Nanobody Recognition of an Antibiotic Biosynthesis Monooxygenase

The surface covered by the binder is a largely helical face of an antibiotic biosynthesis monooxygenase from the Terrabacteria group, bordered by strands and a loop. It combines hydrophobic side chains with acidic ones. The binder is a nanobody of 124 residues. All structures and binding effects described here come from computation, not experiment.

Target sequence: MIATEKGNMMISPKQPGTVLKMRAKAGKGDALFELTNKLHYNGDPDGPVDWILCQDDKDSDILWAFEFYKDADSFIRHFTNPAIEDGHDQVLELLAEMPMRVEVHAAFSSFQAK

Starting nanobody: QVQLVESGGGLVQAGDSLRVSCAGSGFTSRIIARGWFRQAPGKEREFVASIFLSGRIKYADSVRGRFTISRDNAESMMYLQMNSLKPEDTAVYYCAAGDPVNFWYDSPDNYDYWGQGTQVTVSS

Predicted structure:
């Protein structure tokens, strides 16, 4: 039994993460948002434990994702897990162009500041 | 450090088969996809085939049904079996490895590591 408290975790200092920008095909931004949100809730246990999905204020077909993982091992296991492939294929079908991904870590978080 | 070395290119006749190989070393856990690209004179590199860590395979439409990608993970080898070759398949064939963002498999920009290429020439 895996006793995880994934829903209780907050963005903590040093948590590894990614900043992802995705541009959907014209008019498919809402579909991309809904699919991405679904994949986070029903996805890989090693996937992001804390995330924020944002729609771009100037272009509703652009989604910005801020995703943080439990640790570096979880990050690697997530991206090498074949079980995520079907979901990512569905995302691929909605994209207009190659996504941008920047690897980061949480330096400070308002959840930890006080 | 990741290194990739292609071999097996050559001159063949239209309709022939040829198998090219890619020997890899220094792979990290961040290599989730390996693939073949090709570049004909005066053209941009184009996607041919890829194989993901899971074994999932993708092909360009122009080669589907004629080319087969495969691998031998124990030896870090990747292969491209090319059957029913046509003169338009003439190109330098490059093997590549990387971590395609959201499985965007057909862009060269998503592959960080490349071999030097092997020439395949198909005469009519």
């Amino acid at each position: 039994m895996i006793a995880t408290e994934k829903g209780n975790m907050m963005i903590s200092p040093k948590q590894p993460g990614t900043v992802l920008k995705m541009r959907a095909k014209a008019g498919k931004g809402d579909a991309l948002f809904e699919l991405t949100n679904k994949l986070h809730y029903n996805g890989d246990p090693d996937g992001p434990v804390d995330w924020i999905l944002c729609q771009d204020d100037k272009d509703s077909d652009i989604l910005w994702a801020f995703e943080f993982y439990k640790d570096a091992d979880s990050f690697i296991r997530h991206f090498t897990n074949p079980a995520i492939e079907d979901g990512h294929d569905q995302v691929l079908e909605l994209l207009a162009e190659m996504p941008m991904r920047v690897e980061v870590h949480a330096a400070f978080s308002s959840f930890q500041a006080k | 450090q990741v290194q990739l070395v292609e071999s097996g290119g050559g001159l063949v006749q239209a309709g022939d088969s040829l198998r090219v190989s890619c020997a890899g070393s220094g792979f990290t856990s961040r290599i989730i996809a390996r693939g073949w690209f090709r570049q004909a004179p005066g053209k941009e590199r184009e996607f041919v085939a890829s194989i993901f860590l899971s074994g999932r395979i993708k092909y360009a439409d122009s080669v589907r049904g004629r080319f087969t990608i495969s691998r031998d993970n124990a030896e870090s080898m990747m292969y491209l079996q090319m059957n029913s070759l046509k003169p338009e398949d003439t190109a330098v064939y490059y093997c590549a490895a990387g971590d395609p963002v959201n499985f965007w498999y057909d862009s060269p920009d998503n592959y960080d590591y490349w071999g030097q290429g092997t020439q395949v020439t198909v005469s009519s």

Numbering is sequential along each chain and follows no antibody scheme. Each round mutates the incumbent, the best nanobody so far, and is judged against it.

The first round changes arginine 56 to isoleucine in CDR2 and asparagine 110 to serine in CDR3. Arg56 forms salt bridges with the target's Glu85, Asp86 and Asp89, while Asn110 rests on its Met98. The predicted outcome is a decline in binding. No reliable pose emerges; lost charge pairing is a plausible cause, though the mutations cannot be separated.

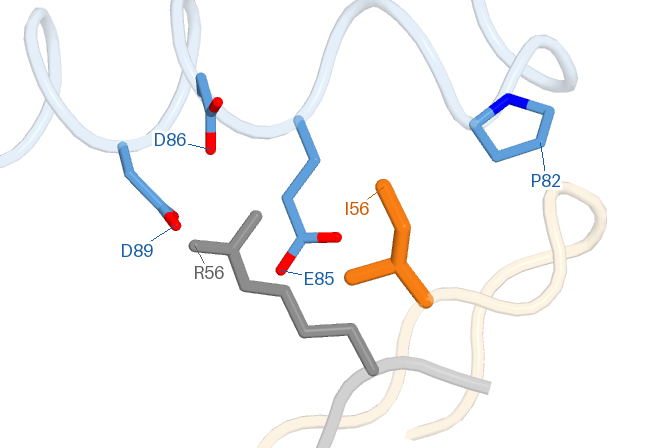
Arginine 56 to isoleucine, with the old side chain gray, the new one orange, and the target's Glu85, Asp86 and Asp89 blue. Throughout, dashed lines are the polar contacts of just the one model drawn; only those that persist from model to model count as bonds in the text.

Round two changes phenylalanine 52 to arginine and aspartate 109 to glutamate. Phe52 grazes the target's Glu85, and Asp109 lies against its Met98. According to the model, the pair probably raises affinity, and both are carried forward. In a shifted pose, Arg52 forms a salt bridge with Glu85 and a hydrogen bond to the target's Phe79 backbone, while Glu109 makes no lasting contact. A cation suits this acidic helix, although its contribution is not isolated.

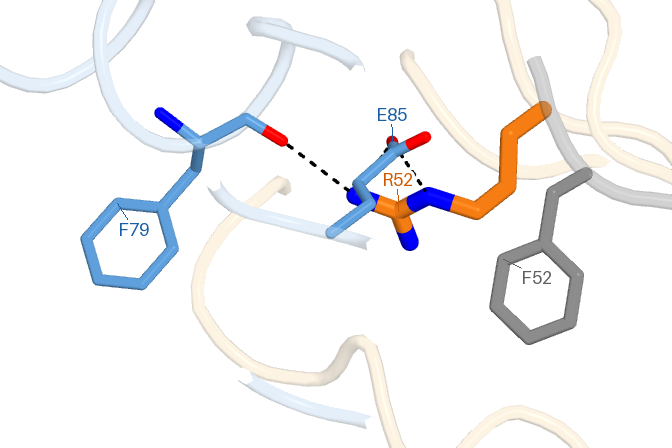
Phenylalanine 52 to arginine, with the target's Phe79 and Glu85.

Round three changes arginine 30 to glycine in CDR1 and phenylalanine 103 to threonine. Arg30 pairs with the target's Glu103, and Phe103 sits against its Phe79, His88 and Arg101. Together they are predicted to make the binder hold far less tightly. The pose is uncertain, and either the lost charge or the lost ring could be responsible.

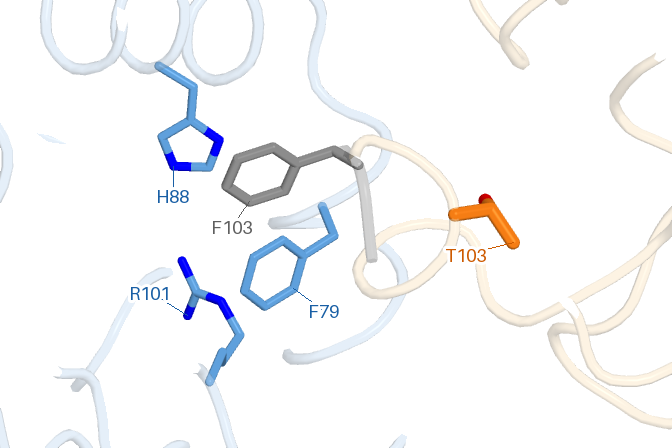
Phenylalanine 103 to threonine, overlaid on the earlier pose, with the target's Phe79, His88 and Arg101.

Round four changes tryptophan 104 to arginine, replacing a ring that covers the target's Leu92, Met98 and Pro99. The computed consequence for complex formation is a large loss. No dependable pose is found, presumably because this hydrophobic patch loses its aromatic partner.

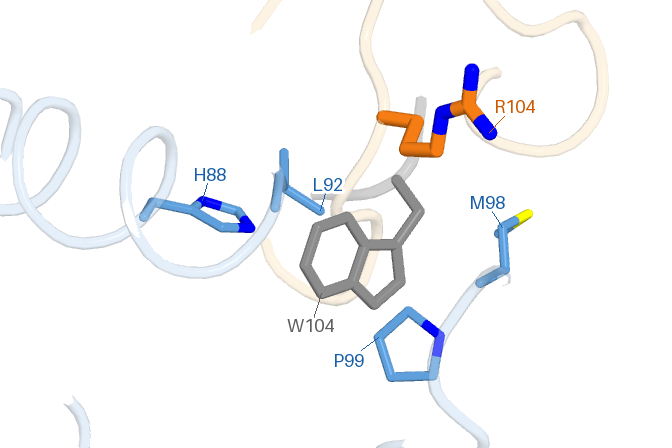
Tryptophan 104 to arginine, with the target's Leu92, Met98 and Pro99.

Round five changes isoleucine 32 to valine, arginine 52 to leucine and arginine 56 to tyrosine. Ile32 touches the target's Thr80, and the arginines pair with its Glu85, Asp86 and Asp89. The expectation is that binding weakens greatly. The model settles on no convincing pose, perhaps because both cations leave the acidic helix at once.

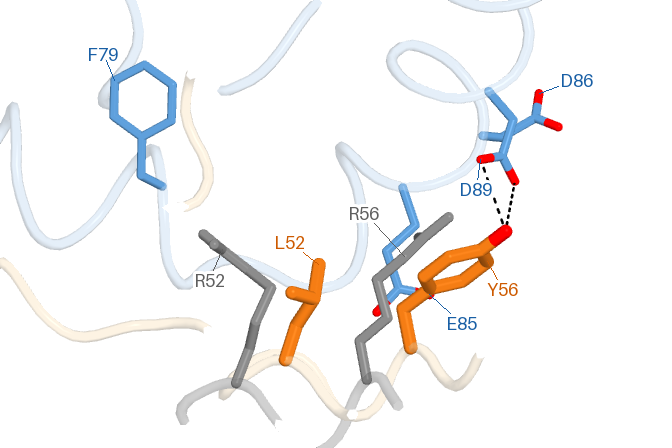
Arginine 56 to tyrosine and arginine 52 to leucine, with the target's Glu85, Asp86 and Asp89.

Round six changes arginine 30 to tyrosine, at the salt bridge with the target's Glu103. The target is then predicted to be bound worse than by the incumbent. The pose shifts, with Tyr30 against the target's Phe75 and Ile76 and the binder's Ile32 off Thr80. The new packing apparently fails to replace what is lost.

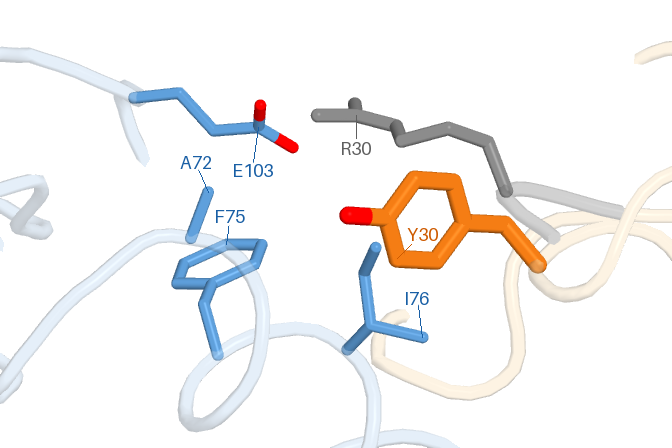
Arginine 30 to tyrosine, with the target's Phe75, Ile76 and Glu103.

Round seven changes valine 101 to alanine and tryptophan 104 to arginine. Val101 contacts the target's Phe75, Arg101 and Glu103, and Trp104 covers the hydrophobic patch. The modelled result is a steep decline, without a trustworthy pose. Since the tryptophan mutation alone does likewise, little can be inferred about the alanine.

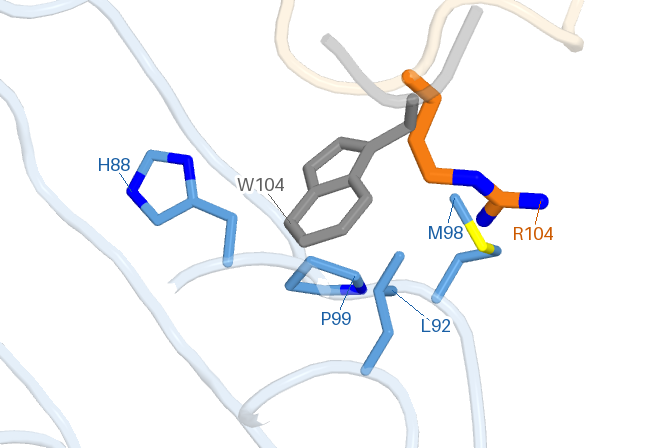
Tryptophan 104 to arginine, overlaid on the earlier pose, with the target's Leu92, Met98 and Pro99.

Round eight changes proline 100 to valine, where the proline meets the target's Phe75 and Ile76. The model indicates that affinity probably rises, and this variant becomes the incumbent. Val100 also reaches the target's Phe79, and the binder's Val101 gains a backbone hydrogen bond to the target's Arg101. Removing proline's constraint may let CDR3 settle more closely against the aromatic rings.

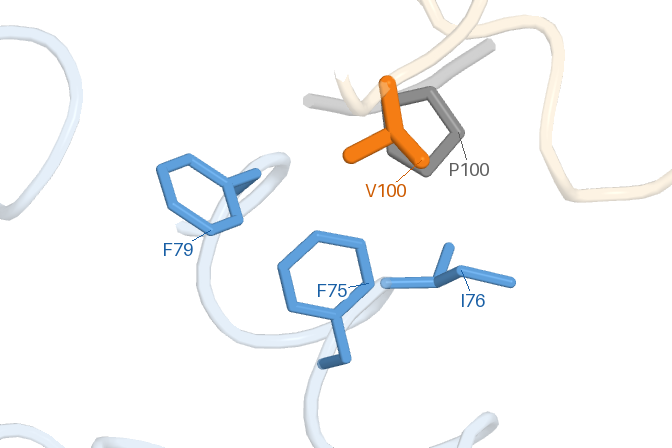
Proline 100 to valine, with the target's Phe75, Ile76 and Phe79.

Round nine changes serine 54 to glycine, removing a hydroxyl that hydrogen-bonds to the target's Glu85. The binder is expected to stick less tightly. Gly54 only skims the surface, and the binder's Arg52 loses its salt bridge, suggesting that the serine helps organize the contacts around Glu85.

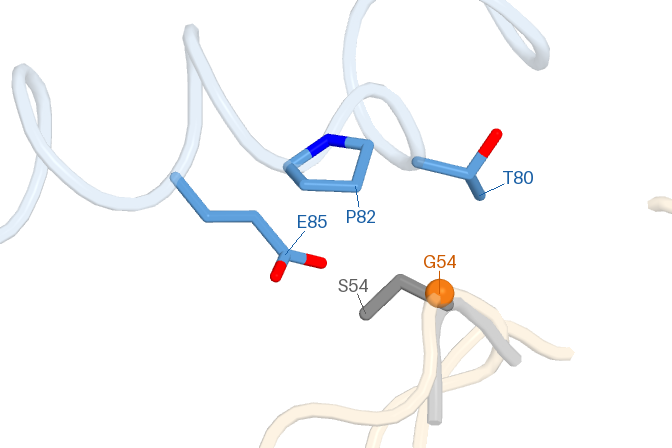
Serine 54 to glycine, with the target's Thr80, Pro82 and Glu85.

Round ten changes leucine 53 to lysine, at a contact with the target's Thr80. The computed effect on complex formation is a gain, and the mutation is retained. Lys53 keeps that contact, and the binder's Trp104 regains the target's Leu92. Added positive charge may suit the acidic surroundings, but no new salt bridge explains the result.

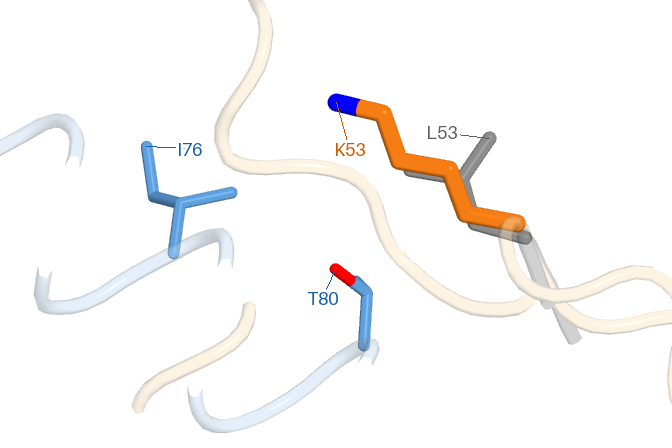
Leucine 53 to lysine, with the target's Ile76 and Thr80.

Round eleven changes serine 54 to tyrosine. The serine lies against the target's Pro82 and bonds to its Glu85. Binding is expected to weaken sharply. Tyr54 rests on the target's Thr80 instead; like glycine it loses the hydrogen bond, and its bulk may add to the cost.

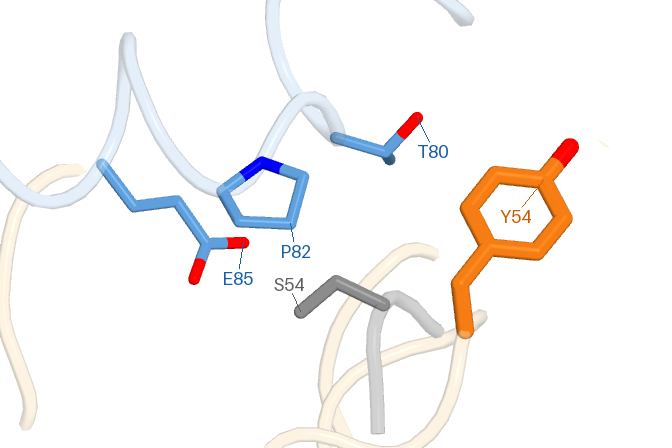
Serine 54 to tyrosine, with the target's Thr80, Pro82 and Glu85.

Round twelve changes serine 29 to glutamine and arginine 56 to glycine. Ser29 brushes the target's Ile76, while Arg56 bridges its Asp86 and Asp89. In the prediction, the target is bound less well than by the incumbent. Gln29 remains peripheral, Gly56 has no stable contact, and the binder's Arg52 loses its salt bridge, making removal of the arginine the likelier cause.

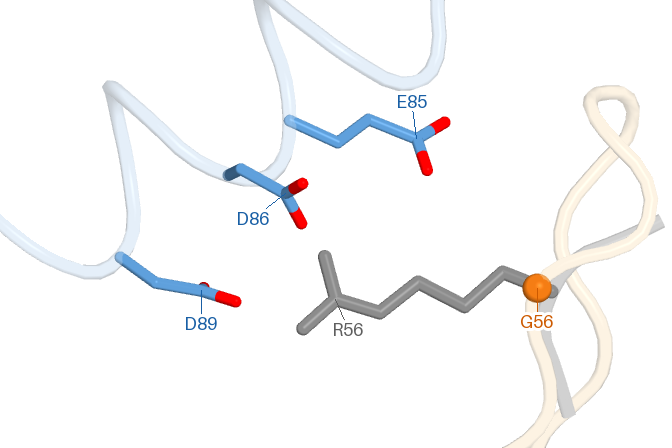
Arginine 56 to glycine, with the target's Glu85, Asp86 and Asp89.

Round thirteen changes asparagine 102 to lysine, phenylalanine 103 to tryptophan and tryptophan 104 to arginine. Asn102 has no persistent contact, Phe103 now only grazes the target's Arg101, and Trp104 covers the hydrophobic patch. The predicted outcome is an improvement, and all three are carried forward. The pose shifts, and Trp103 lies against the target's Leu20, His88, Val91, Leu92, Met98, Pro99 and Arg101. Arg104 keeps only Met98, and Lys102 is marginal. No mutation is isolated, but the patch seems to accept a tryptophan from either position, which would explain why Arg104 is now tolerated.

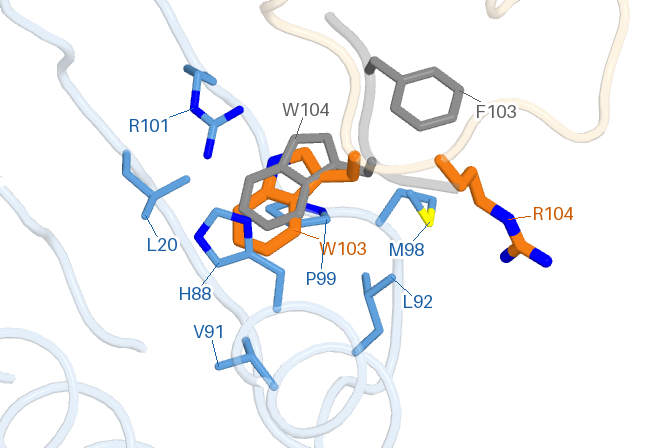
Phenylalanine 103 to tryptophan and tryptophan 104 to arginine, with the target's Leu20, His88, Val91, Leu92, Met98, Pro99 and Arg101.

Round fourteen changes serine 29 to proline, at a faint contact with the target's Ile76. By the model's account, affinity is probably about the same, and the incumbent stands. Pro29 is equally peripheral, so little seems to depend on this side chain.

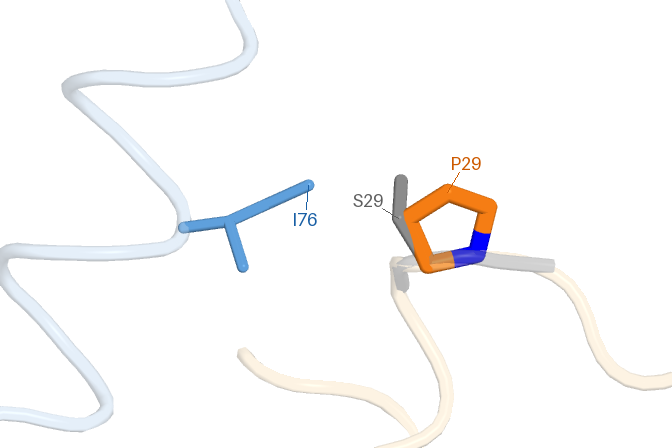
Serine 29 to proline, with the target's Ile76.

Round fifteen changes arginine 56 to asparagine, at the salt bridges with the target's Asp86 and Asp89. The binder is predicted to grip less tightly. Asn56 merely brushes the target's Glu85, and a short neutral amide appears unable to replace the charge pairs.

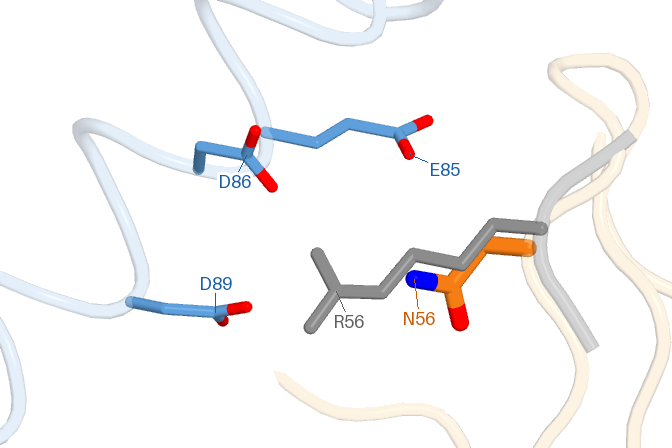
Arginine 56 to asparagine, with the target's Glu85, Asp86 and Asp89.

Round sixteen changes arginine 56 to isoleucine, this time alone, at the same salt bridges. The computed consequence is a large loss of binding. Ile56 leans on the target's Glu85, probably placing hydrocarbon where the carboxylates favor a cation or water.

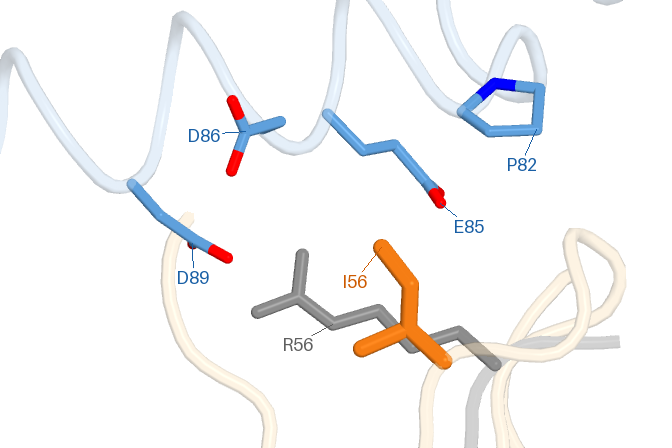
Arginine 56 to isoleucine, with the target's Glu85, Asp86 and Asp89.

Round seventeen changes arginine 34 to methionine, at a position without steady target contact. The expectation is that binding stays much as it was, and the mutation is not kept. Met34 likewise stays clear of the target, which probably explains the indifference.

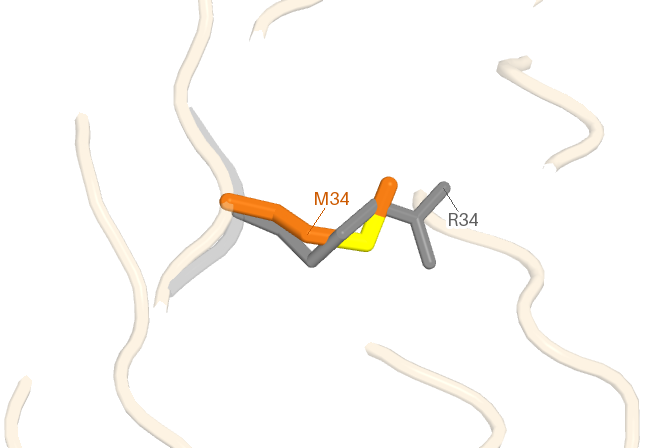
Arginine 34 to methionine, with no target residue near enough to draw.

Round eighteen changes arginine 56 to lysine, again opposite the target's Asp86 and Asp89. The target is predicted to be bound worse than by the incumbent. Lys56 preserves both salt bridges, so the contacts do not explain the decline. Arginine's broad guanidinium group may engage neighboring carboxylates better.

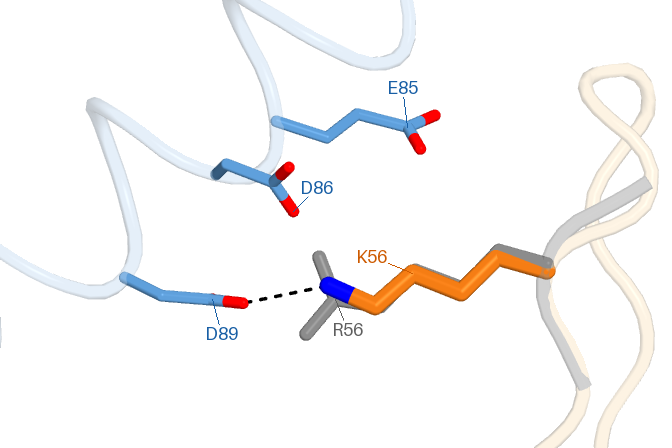
Arginine 56 to lysine, with the target's Glu85, Asp86 and Asp89.

The best design overall is that of round thirteen, carrying Arg52, Lys53, Val100, Lys102, Trp103, Arg104 and Glu109. It is predicted to bind far better than the starting nanobody, with moderate confidence in the modelled interface.

Final nanobody: QVQLVESGGGLVQAGDSLRVSCAGSGFTSRIIARGWFRQAPGKEREFVASIRKSGRIKYADSVRGRFTISRDNAESMMYLQMNSLKPEDTAVYYCAAGDVVKWRYDSPENYDYWGQGTQVTVSS

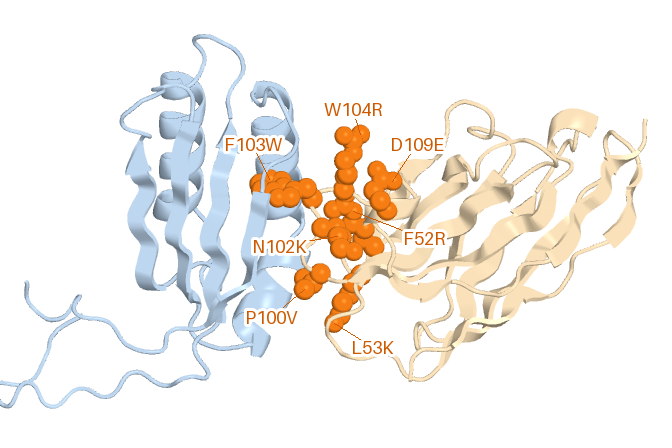
The whole final complex, with the target pale blue, the binder pale orange, and side chains that differ from the start as orange spheres.

The predictions favor a binder that serves both the hydrophobic and the acidic parts of this surface. The target's patch around Leu92, Met98 and Pro99 calls for a tryptophan, from binder position 103 or 104, while its Phe75 and Phe79 suit valine at position 100. The acidic helix favors arginine at 56 for Asp86 and Asp89, and a small hydrogen-bonding serine at 54 for Glu85, supported, less certainly, by arginine at 52. Lysine is preferred to leucine at 53, and arginine to tyrosine at 30, opposite the target's Glu103. The changes to avoid are leaving the hydrophobic patch without its ring, putting glycine or a bulky residue at 54, and replacing Arg56, even with lysine.